# Exploring a minibinder against zebrafish SIGIRR

The starting design is a 92-residue minibinder with no reliably modelled position on its target, SIGIRR from Danio rerio (possibly a single domain of the protein). All structures and binding effects here are computed, and none has been measured.

Target sequence: MKMYDAYISYVNNENDRKFVNFILKPHLENKYSHKLLLNDTNILPGAEPSAELLMNISRCQRLIVVLSQSYLEQEWCTTNFRQGLWHLIELSRKPIFIIFQSQQKQISQDISQQLRQHQPSITMITWGAHSMTPSSGFWKELALVMPRKHHHHHH

Starting binder: EEEYEDEEVTEIEVGDSLEALVEKAEEILEEIRNSDDVLSSNSTRVYKFRTSSGKTYIFVVWVYVKNGKVRITAALPPEDLDEILFYKSVSR

This is the structural model for those sequences.
């Protein structure tokens, strides 16, 4: 049985870390009570993922990737792109990619094509300036693809 | 059935500098942290900062109340995501 609603894969730079820890994670945890597992920022370049990491990812119902330009440029993420990312996608039936609108032109043209060659049916959700508001389409789209919570006591 | 709440938007004129934006955001957060009424229930407050140069920034404060604990999360990103001005989540 899956123990977590989503694994969040993101690069450890200031902007991406702030987005995940101060915007994405709190909203999902506090409003929707999702259980989240975040990637280990201690993963070294060239290292194989541990069996524990792979097991934990396999326990997640969704994979969320913060697909920023920094995510693609970090040597660890780039070096492991074909092996690690494809493995994560194969373990997750419903991968979700978050694309930043300000970077969409540089990222989505090349990477979107590569992703669809390996998984034609992926969800991509674009983060833009008005996505900060809780009523925006970004959060509505994200909620539609995230797992439903466990039953209330009389469902 | 509805998962979204309507939010109130407060428009505020702010100076053109990054320092002015951060100072105003911190002023609002401090006011919220000191307001028992605001911290009594879940809420979202949206502030639209307009600079004298005409640029607009959205500052959002989420207040979450659960089991007697209050968590406040606030974010002030620029219009693109190249720089996020940020405030830590605080428990009260």
């Amino acid at each position: 049985m899956k123990m977590y609603d989503a694994y969040i894969s993101y690069v450890n730079n200031e902007n991406d870390r702030k987005f995940v820890n101060f915007i994405l994670k709190p909203h999902l945890e506090n409003k929707y009570s999702h259980k989240l597992l975040l990637n280990d920022t201690n993963i070294l370049p060239g290292a194989e993922p541990s069996a524990e990491l792979l097991m934990n990812i396999s326990r997640c119902q969704r994979l969320i990737v913060v697909l920023s330009q920094s995510y693609l440029e970090q040597e660890w993420c780039t070096t492991n792109f074909r092996q690690g990312l494809w493995h994560l996608i194969e373990l997750s039936r419903k991968p979700i990619f978050i694309i930043f609108q300000s970077q969409q032109k540089q990222i989505s043209q090349d990477i979107s094509q590569q992703l669809r060659q390996h998984q034609p049916s992926i969800t991509m959700i674009t983060w833009g300036a008005h996505s900060m508001t809780p009523s925006s389409g970004f959060w509505k789209e994200l909620a539609l693809v995230m797992p439903r919570k466990h039953h209330h006591h009389h469902h | 059935e509805e998962e979204y709440e309507d939010e109130e938007v407060t428009e505020i004129e702010v100076g053109d500098s990054l320092e002015a934006l951060v100072e105003k955001a911190e002023e609002i957060l401090e006011e919220i942290r000191n307001s028992d009424d605001v911290l009594s229930s879940n809420s979202t407050r949206v502030y639209k900062f307009r600079t004298s140069s005409g640029k607009t920034y959205i500052f959002v404060v989420w207040v979450y109340v659960k089991n007697g604990k209050v968590r406040i999360t606030a974010a002030l990103p620029p219009e693109d995501l190249d720089e996020i001005l940020f405030y830590k989540s605080v428990s009260r």

Each variant makes one change to the binder and is compared with the template, the best design so far.

## E7→F

Binder E7 is a loop glutamate with no known target partner. Does phenylalanine here weaken or strengthen the predicted grip?

It weakens it. The binder still has no settled position, so no contact explains the loss.

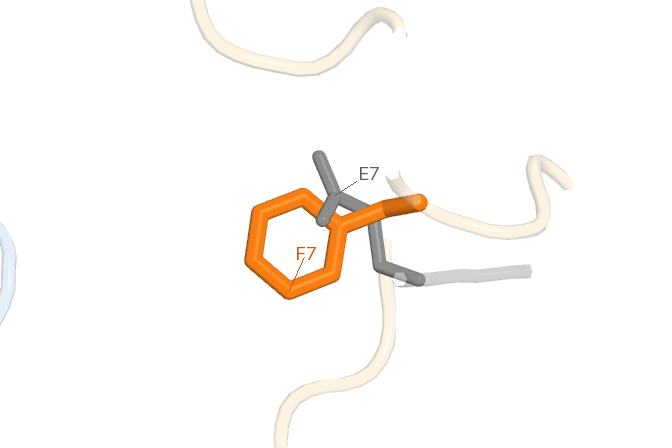
E7→F, with the old binder laid onto the new pose and no target residue close enough to draw; close-ups show old side chains gray, new ones orange and target residues blue. Throughout, dashed lines are the polar contacts of just the one model drawn; the text counts only contacts that most of the models share.

## I84→L

Binder I84, also in a loop, has no established contacts. Is the target predicted to be bound less tightly after I84→L?

No, about equally tightly. Leucine only moves the branch in a hydrophobic side chain, and the placement stays uncertain.

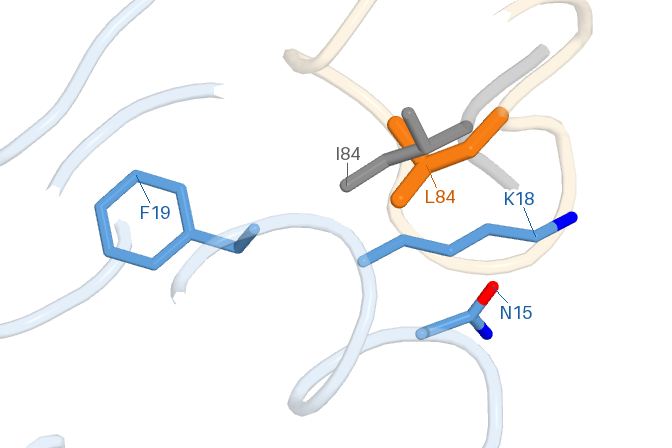
I84→L, with target N15, K18 and F19.

## Y4→Q

Binder Y4 is a loop tyrosine without an assigned partner. Does the glutamine variant show enhanced predicted affinity over the template?

No, it is comparable. Trading the aromatic ring for an amide leaves the binding mode unresolved.

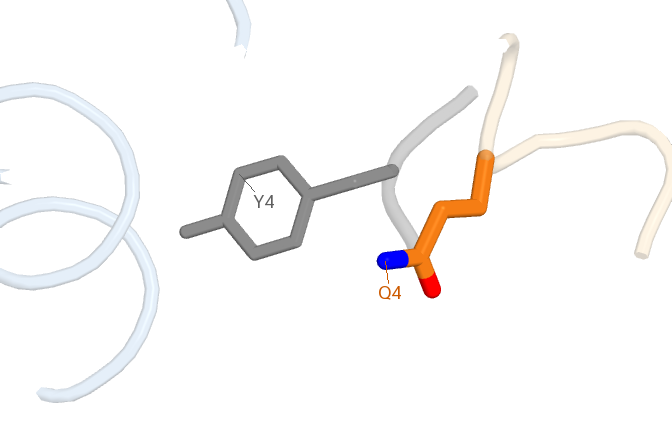
Y4→Q, with the old binder laid onto the new pose and no target residue in range.

## F86→W

F86 lies on the binder's fifth strand, its contacts unknown. With tryptophan here, would the binder be expected to lose grip?

No, its grip stays about the same. The larger ring system brings no dependable docking position.

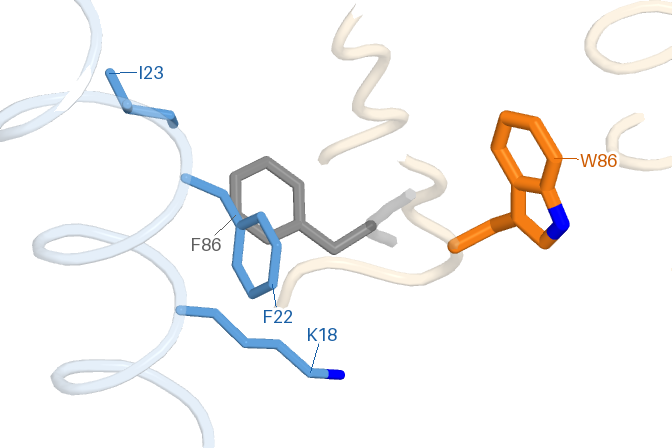
F86→W, with target K18, F22 and I23.

## P77→L

Binder P77 is a loop proline with no defined contacts. Does leucine weaken or strengthen the modelled grip?

Neither, it is essentially unchanged. Leucine allows a backbone more freedom than proline, but the binder remains unplaced.

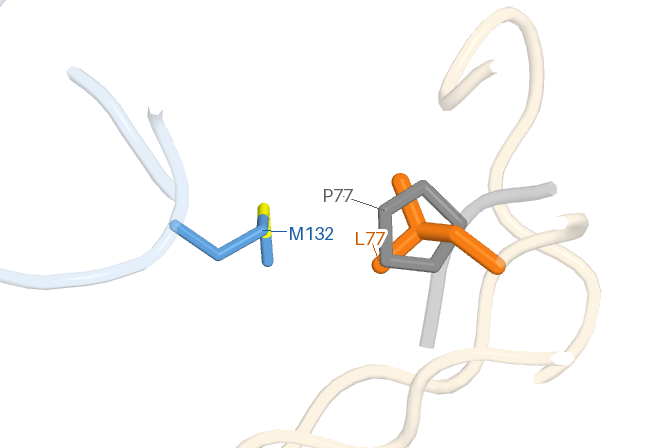
P77→L, with target M132.

## E7→L

Binder E7 still has no identifiable partner. Is the target predicted to be bound less tightly with leucine in its place?

Yes, less tightly, and again without a trustworthy pose. Two different hydrophobic replacements fare worse, suggesting that glutamate's charge or polarity is useful here.

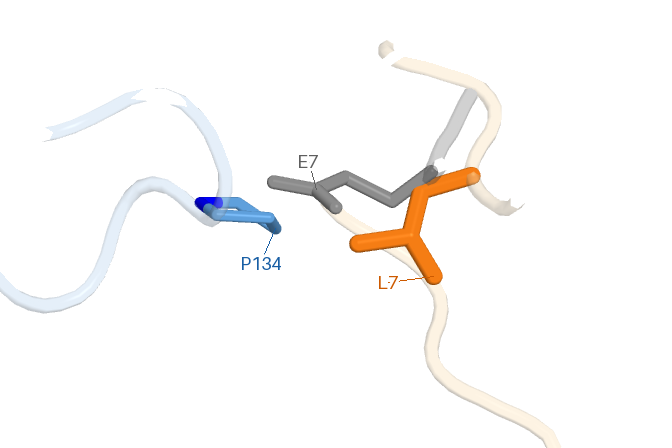
E7→L, with the old binder laid onto the new pose and target P134 drawn.

## T44→I

T44, on the binder's second strand, has no contacts that can be assigned. Does isoleucine enhance the predicted affinity?

No, it diminishes it. Isoleucine keeps threonine's branching but lacks its hydroxyl. That loss may matter, though there is no settled interface to check.

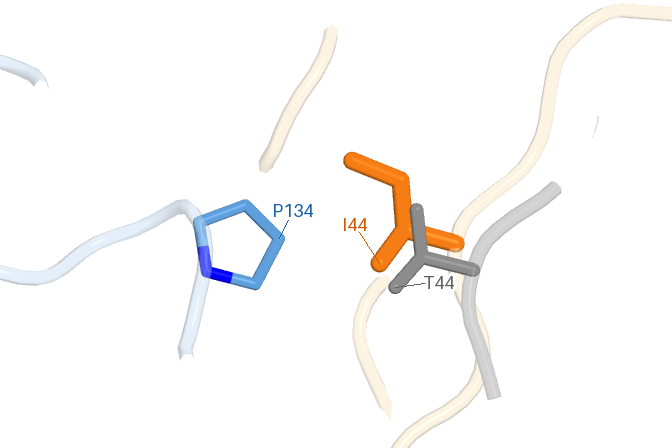
T44→I, with target P134.

## T73→L

T73, on the binder's fourth strand, likewise has no known partner. Would the leucine variant lose grip in the model?

No, its grip stays about the same. L73 does rest against target P26, a natural hydrophobic pairing, but the contact brings no clear gain.

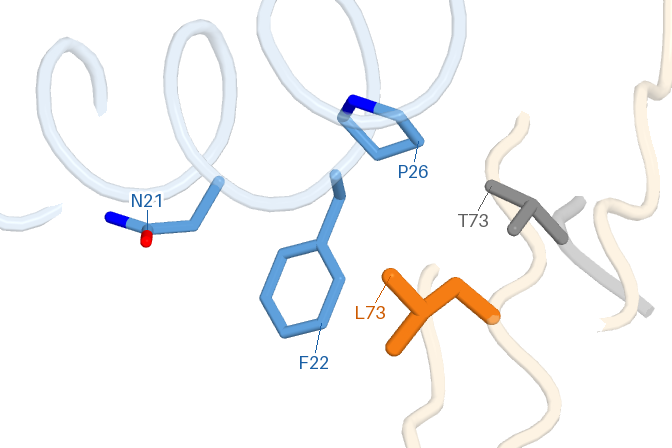
T73→L, with target N21, F22 and P26.

## F86→M

Binder F86 remains without defined contacts on the fifth strand. Does methionine weaken or strengthen the predicted grip?

Neither. A flexible side chain does no more than bulky tryptophan to settle the binder on the target.

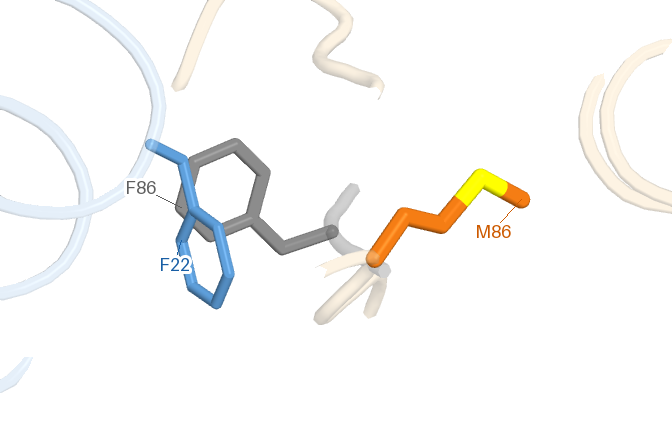
F86→M, with the old binder laid onto the new pose and target F22 drawn.

## S89→M

Binder S89 lies further along that strand, also with no established partner. Is binding expected to be less tight after S89→M?

No, about equally tight. M89 grazes target N21 and F22, probably too lightly to help.

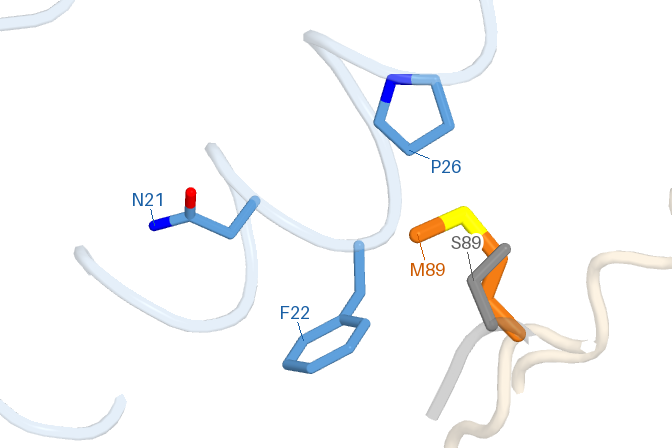
S89→M, with target N21, F22 and P26.

## W62→Y

W62, on the binder's third strand, has no reliably placed contacts. Does the tyrosine variant show enhanced predicted affinity over the template?

Yes, greatly enhanced, and it becomes the new template. Y62 lies against target P26, H27 and N30, all helical residues, and hydrogen bonds to H27. Tyrosine offers a flat packing surface and a hydroxyl at its tip. It probably fits this polar and nonpolar patch in a way the bulkier tryptophan cannot.

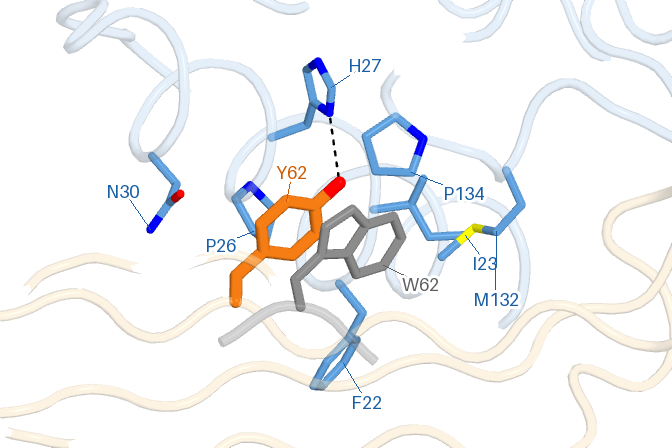
W62→Y, with nearby target residues including P26, H27 and N30.

## S41→A

Binder S41 sits in a loop and makes no lasting contact with the target. Would alanine here be expected to loosen the grip?

No, the grip tightens, and this variant becomes the template, carrying Y62 and A41. A41 makes no lasting contact either, but binder Y4 now leans on target K140. The benefit is presumably indirect, perhaps through a shift in the loop's shape.

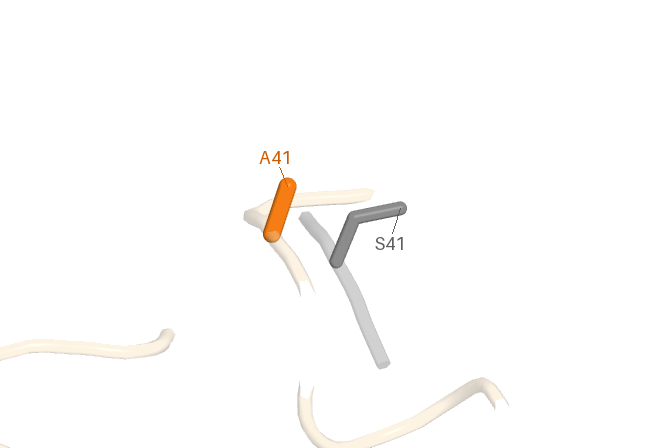
S41→A, with no target residue close enough to draw.

## Y62→E

Binder Y62 nestles against target P26, H27 and N30 and hydrogen bonds to H27. Does glutamate weaken or strengthen the predicted grip?

It weakens it sharply, and the binder loses its defined position. Glutamate can accept hydrogen bonds but has no ring and adds a charge. Together with the tryptophan result, this suggests that the site needs tyrosine's particular combination of shape and polarity.

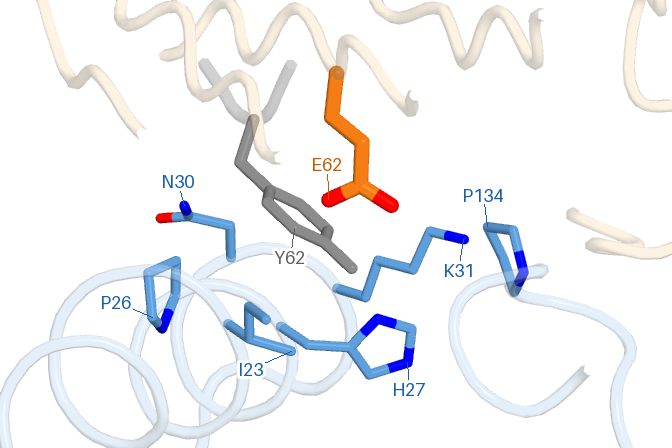
Y62→E, with nearby target residues including P26, H27 and N30.

## E7→R

In the current template, binder E7 lies against P134 and S135 in a target loop. Is the target predicted to be bound less tightly with arginine here?

Yes, far less tightly, and no reliable pose remains. Arginine is polar too, so polarity alone seems insufficient. All three replacements remove a negative charge, which may be what matters, although the contacts show no salt bridge to confirm it.

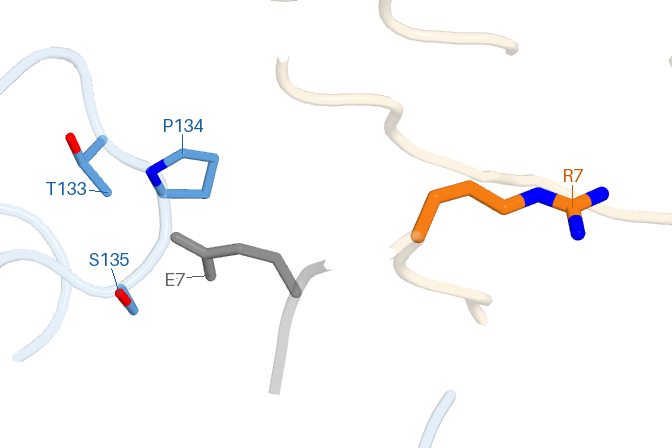
E7→R, with the variant laid onto the earlier design's pose and target T133, P134 and S135 drawn.

## Y64→V

Y64, on the binder's third strand, only brushes target E29 and N30. Does valine enhance the predicted affinity?

Yes, and the template now carries V64 alongside Y62 and A41. V64 fits against target N30, while binder T44 gains a hydrogen bond to target K31. Valine is compact and suits strands, so it may let this edge of the binder sit closer to the target.

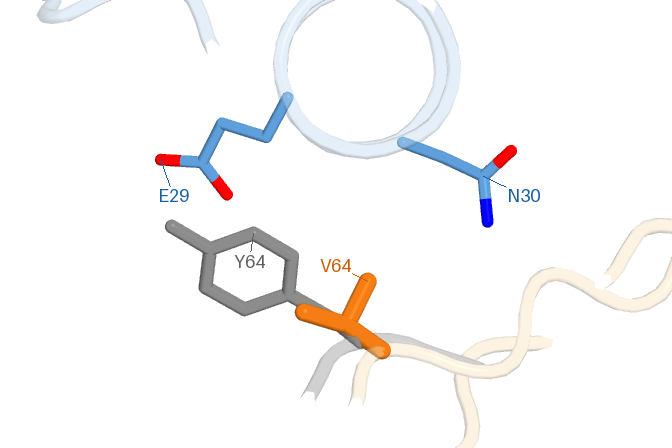
Y64→V, with target E29 and N30.

## T44→Y

Binder T44 hydrogen bonds to target N30 and K31 and also rests on K31. Would the tyrosine variant lose grip in the model?

No, its grip stays about the same, and the template keeps threonine. Y44 retains both interactions with K31 and reaches target P134, but gives up the bond to N30, plausibly an even trade. Tyrosine has a hydroxyl and the less favored isoleucine does not, though isoleucine was tried in the starting design.

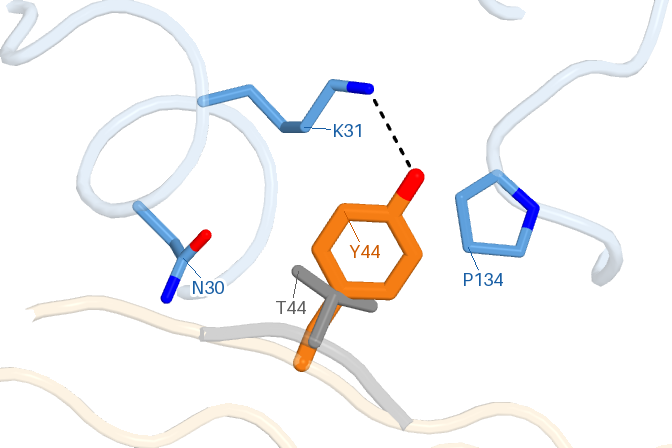
T44→Y, with target N30, K31 and P134.

## E1→D

E1, at the binder's amino terminus, has no persistent target contact. Does aspartate weaken or strengthen the predicted grip?

Neither, and the template keeps E1. D1 has the same charge and also finds no steady partner, so shortening the side chain probably matters little.

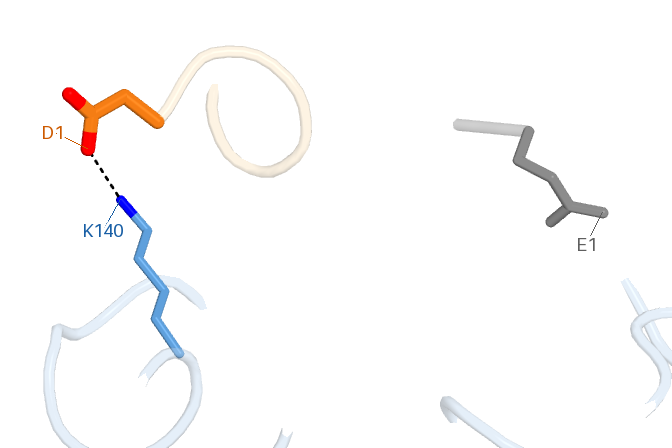
E1→D, with the old binder laid onto the new pose and target K140 drawn.

## T73→I

Binder T73 now sits against target F22 and P26. Is the target predicted to be bound less tightly with isoleucine here?

Yes, far less tightly. I73 touches the same residues, but hydrogen bonds vanish elsewhere: from the backbone of binder S43 to target N30, and from binder T44 to target N30 and K31. The extra bulk may shift the binder enough to break them. Leucine was neutral here, but in the starting design, which had no settled interface to disturb.

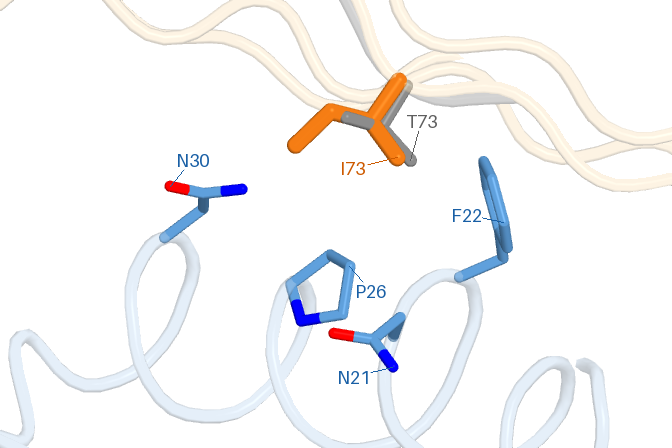
T73→I, with target N21, F22, P26 and N30.

## The best design and what the target wants

The best design combines W62→Y, S41→A and Y64→V. Its interface is confidently modelled, and it is predicted to bind far better than the start.

Final binder: EEEYEDEEVTEIEVGDSLEALVEKAEEILEEIRNSDDVLSANSTRVYKFRTSSGKTYIFVVYVVVKNGKVRITAALPPEDLDEILFYKSVSR

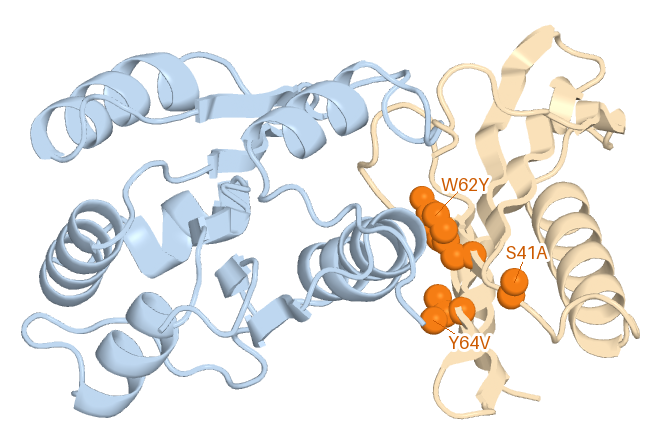
The whole final complex, with the target pale blue, the binder pale orange and side chains that differ from the start as orange spheres.

The predictions favor a binder whose strands lie against the target's helical surface around F22, P26, H27 and N30. Tyrosine at binder position 62 is the clearest requirement, supplying both packing and a hydrogen bond to target H27. Nearby, compact valine is favored at 64 and threonine at 73. Target N30 takes hydrogen bonds from binder T44 and the backbones of binder S43 and V63. Position 44 appears to want a hydroxyl, and also bonds to target K31. Glutamate is favored at binder position 7, and alanine at 41 seems to help indirectly.

Largely hydrophobic contacts extend the modelled interface. Binder V46, I58 and V60 cover the target loop at M132 and P134, while binder A75 and P77 meet target I23. Binder L81 lies against target F19, F100 and W127, and binder I84, Y87 and S89 line the helix bearing target K18 and F22. At the margins, binder Y4 and D82 hydrogen bond to target Y32 and S102, respectively. None of these binder positions was varied once the pose had settled, so their ideal side chains remain open.

The predictions argue against tryptophan or glutamate at binder position 62, phenylalanine, leucine or arginine at 7, and isoleucine at 44 or 73. They favor a close fit that preserves the hydrogen bonds around target H27, N30 and K31 over simply adding hydrophobic bulk.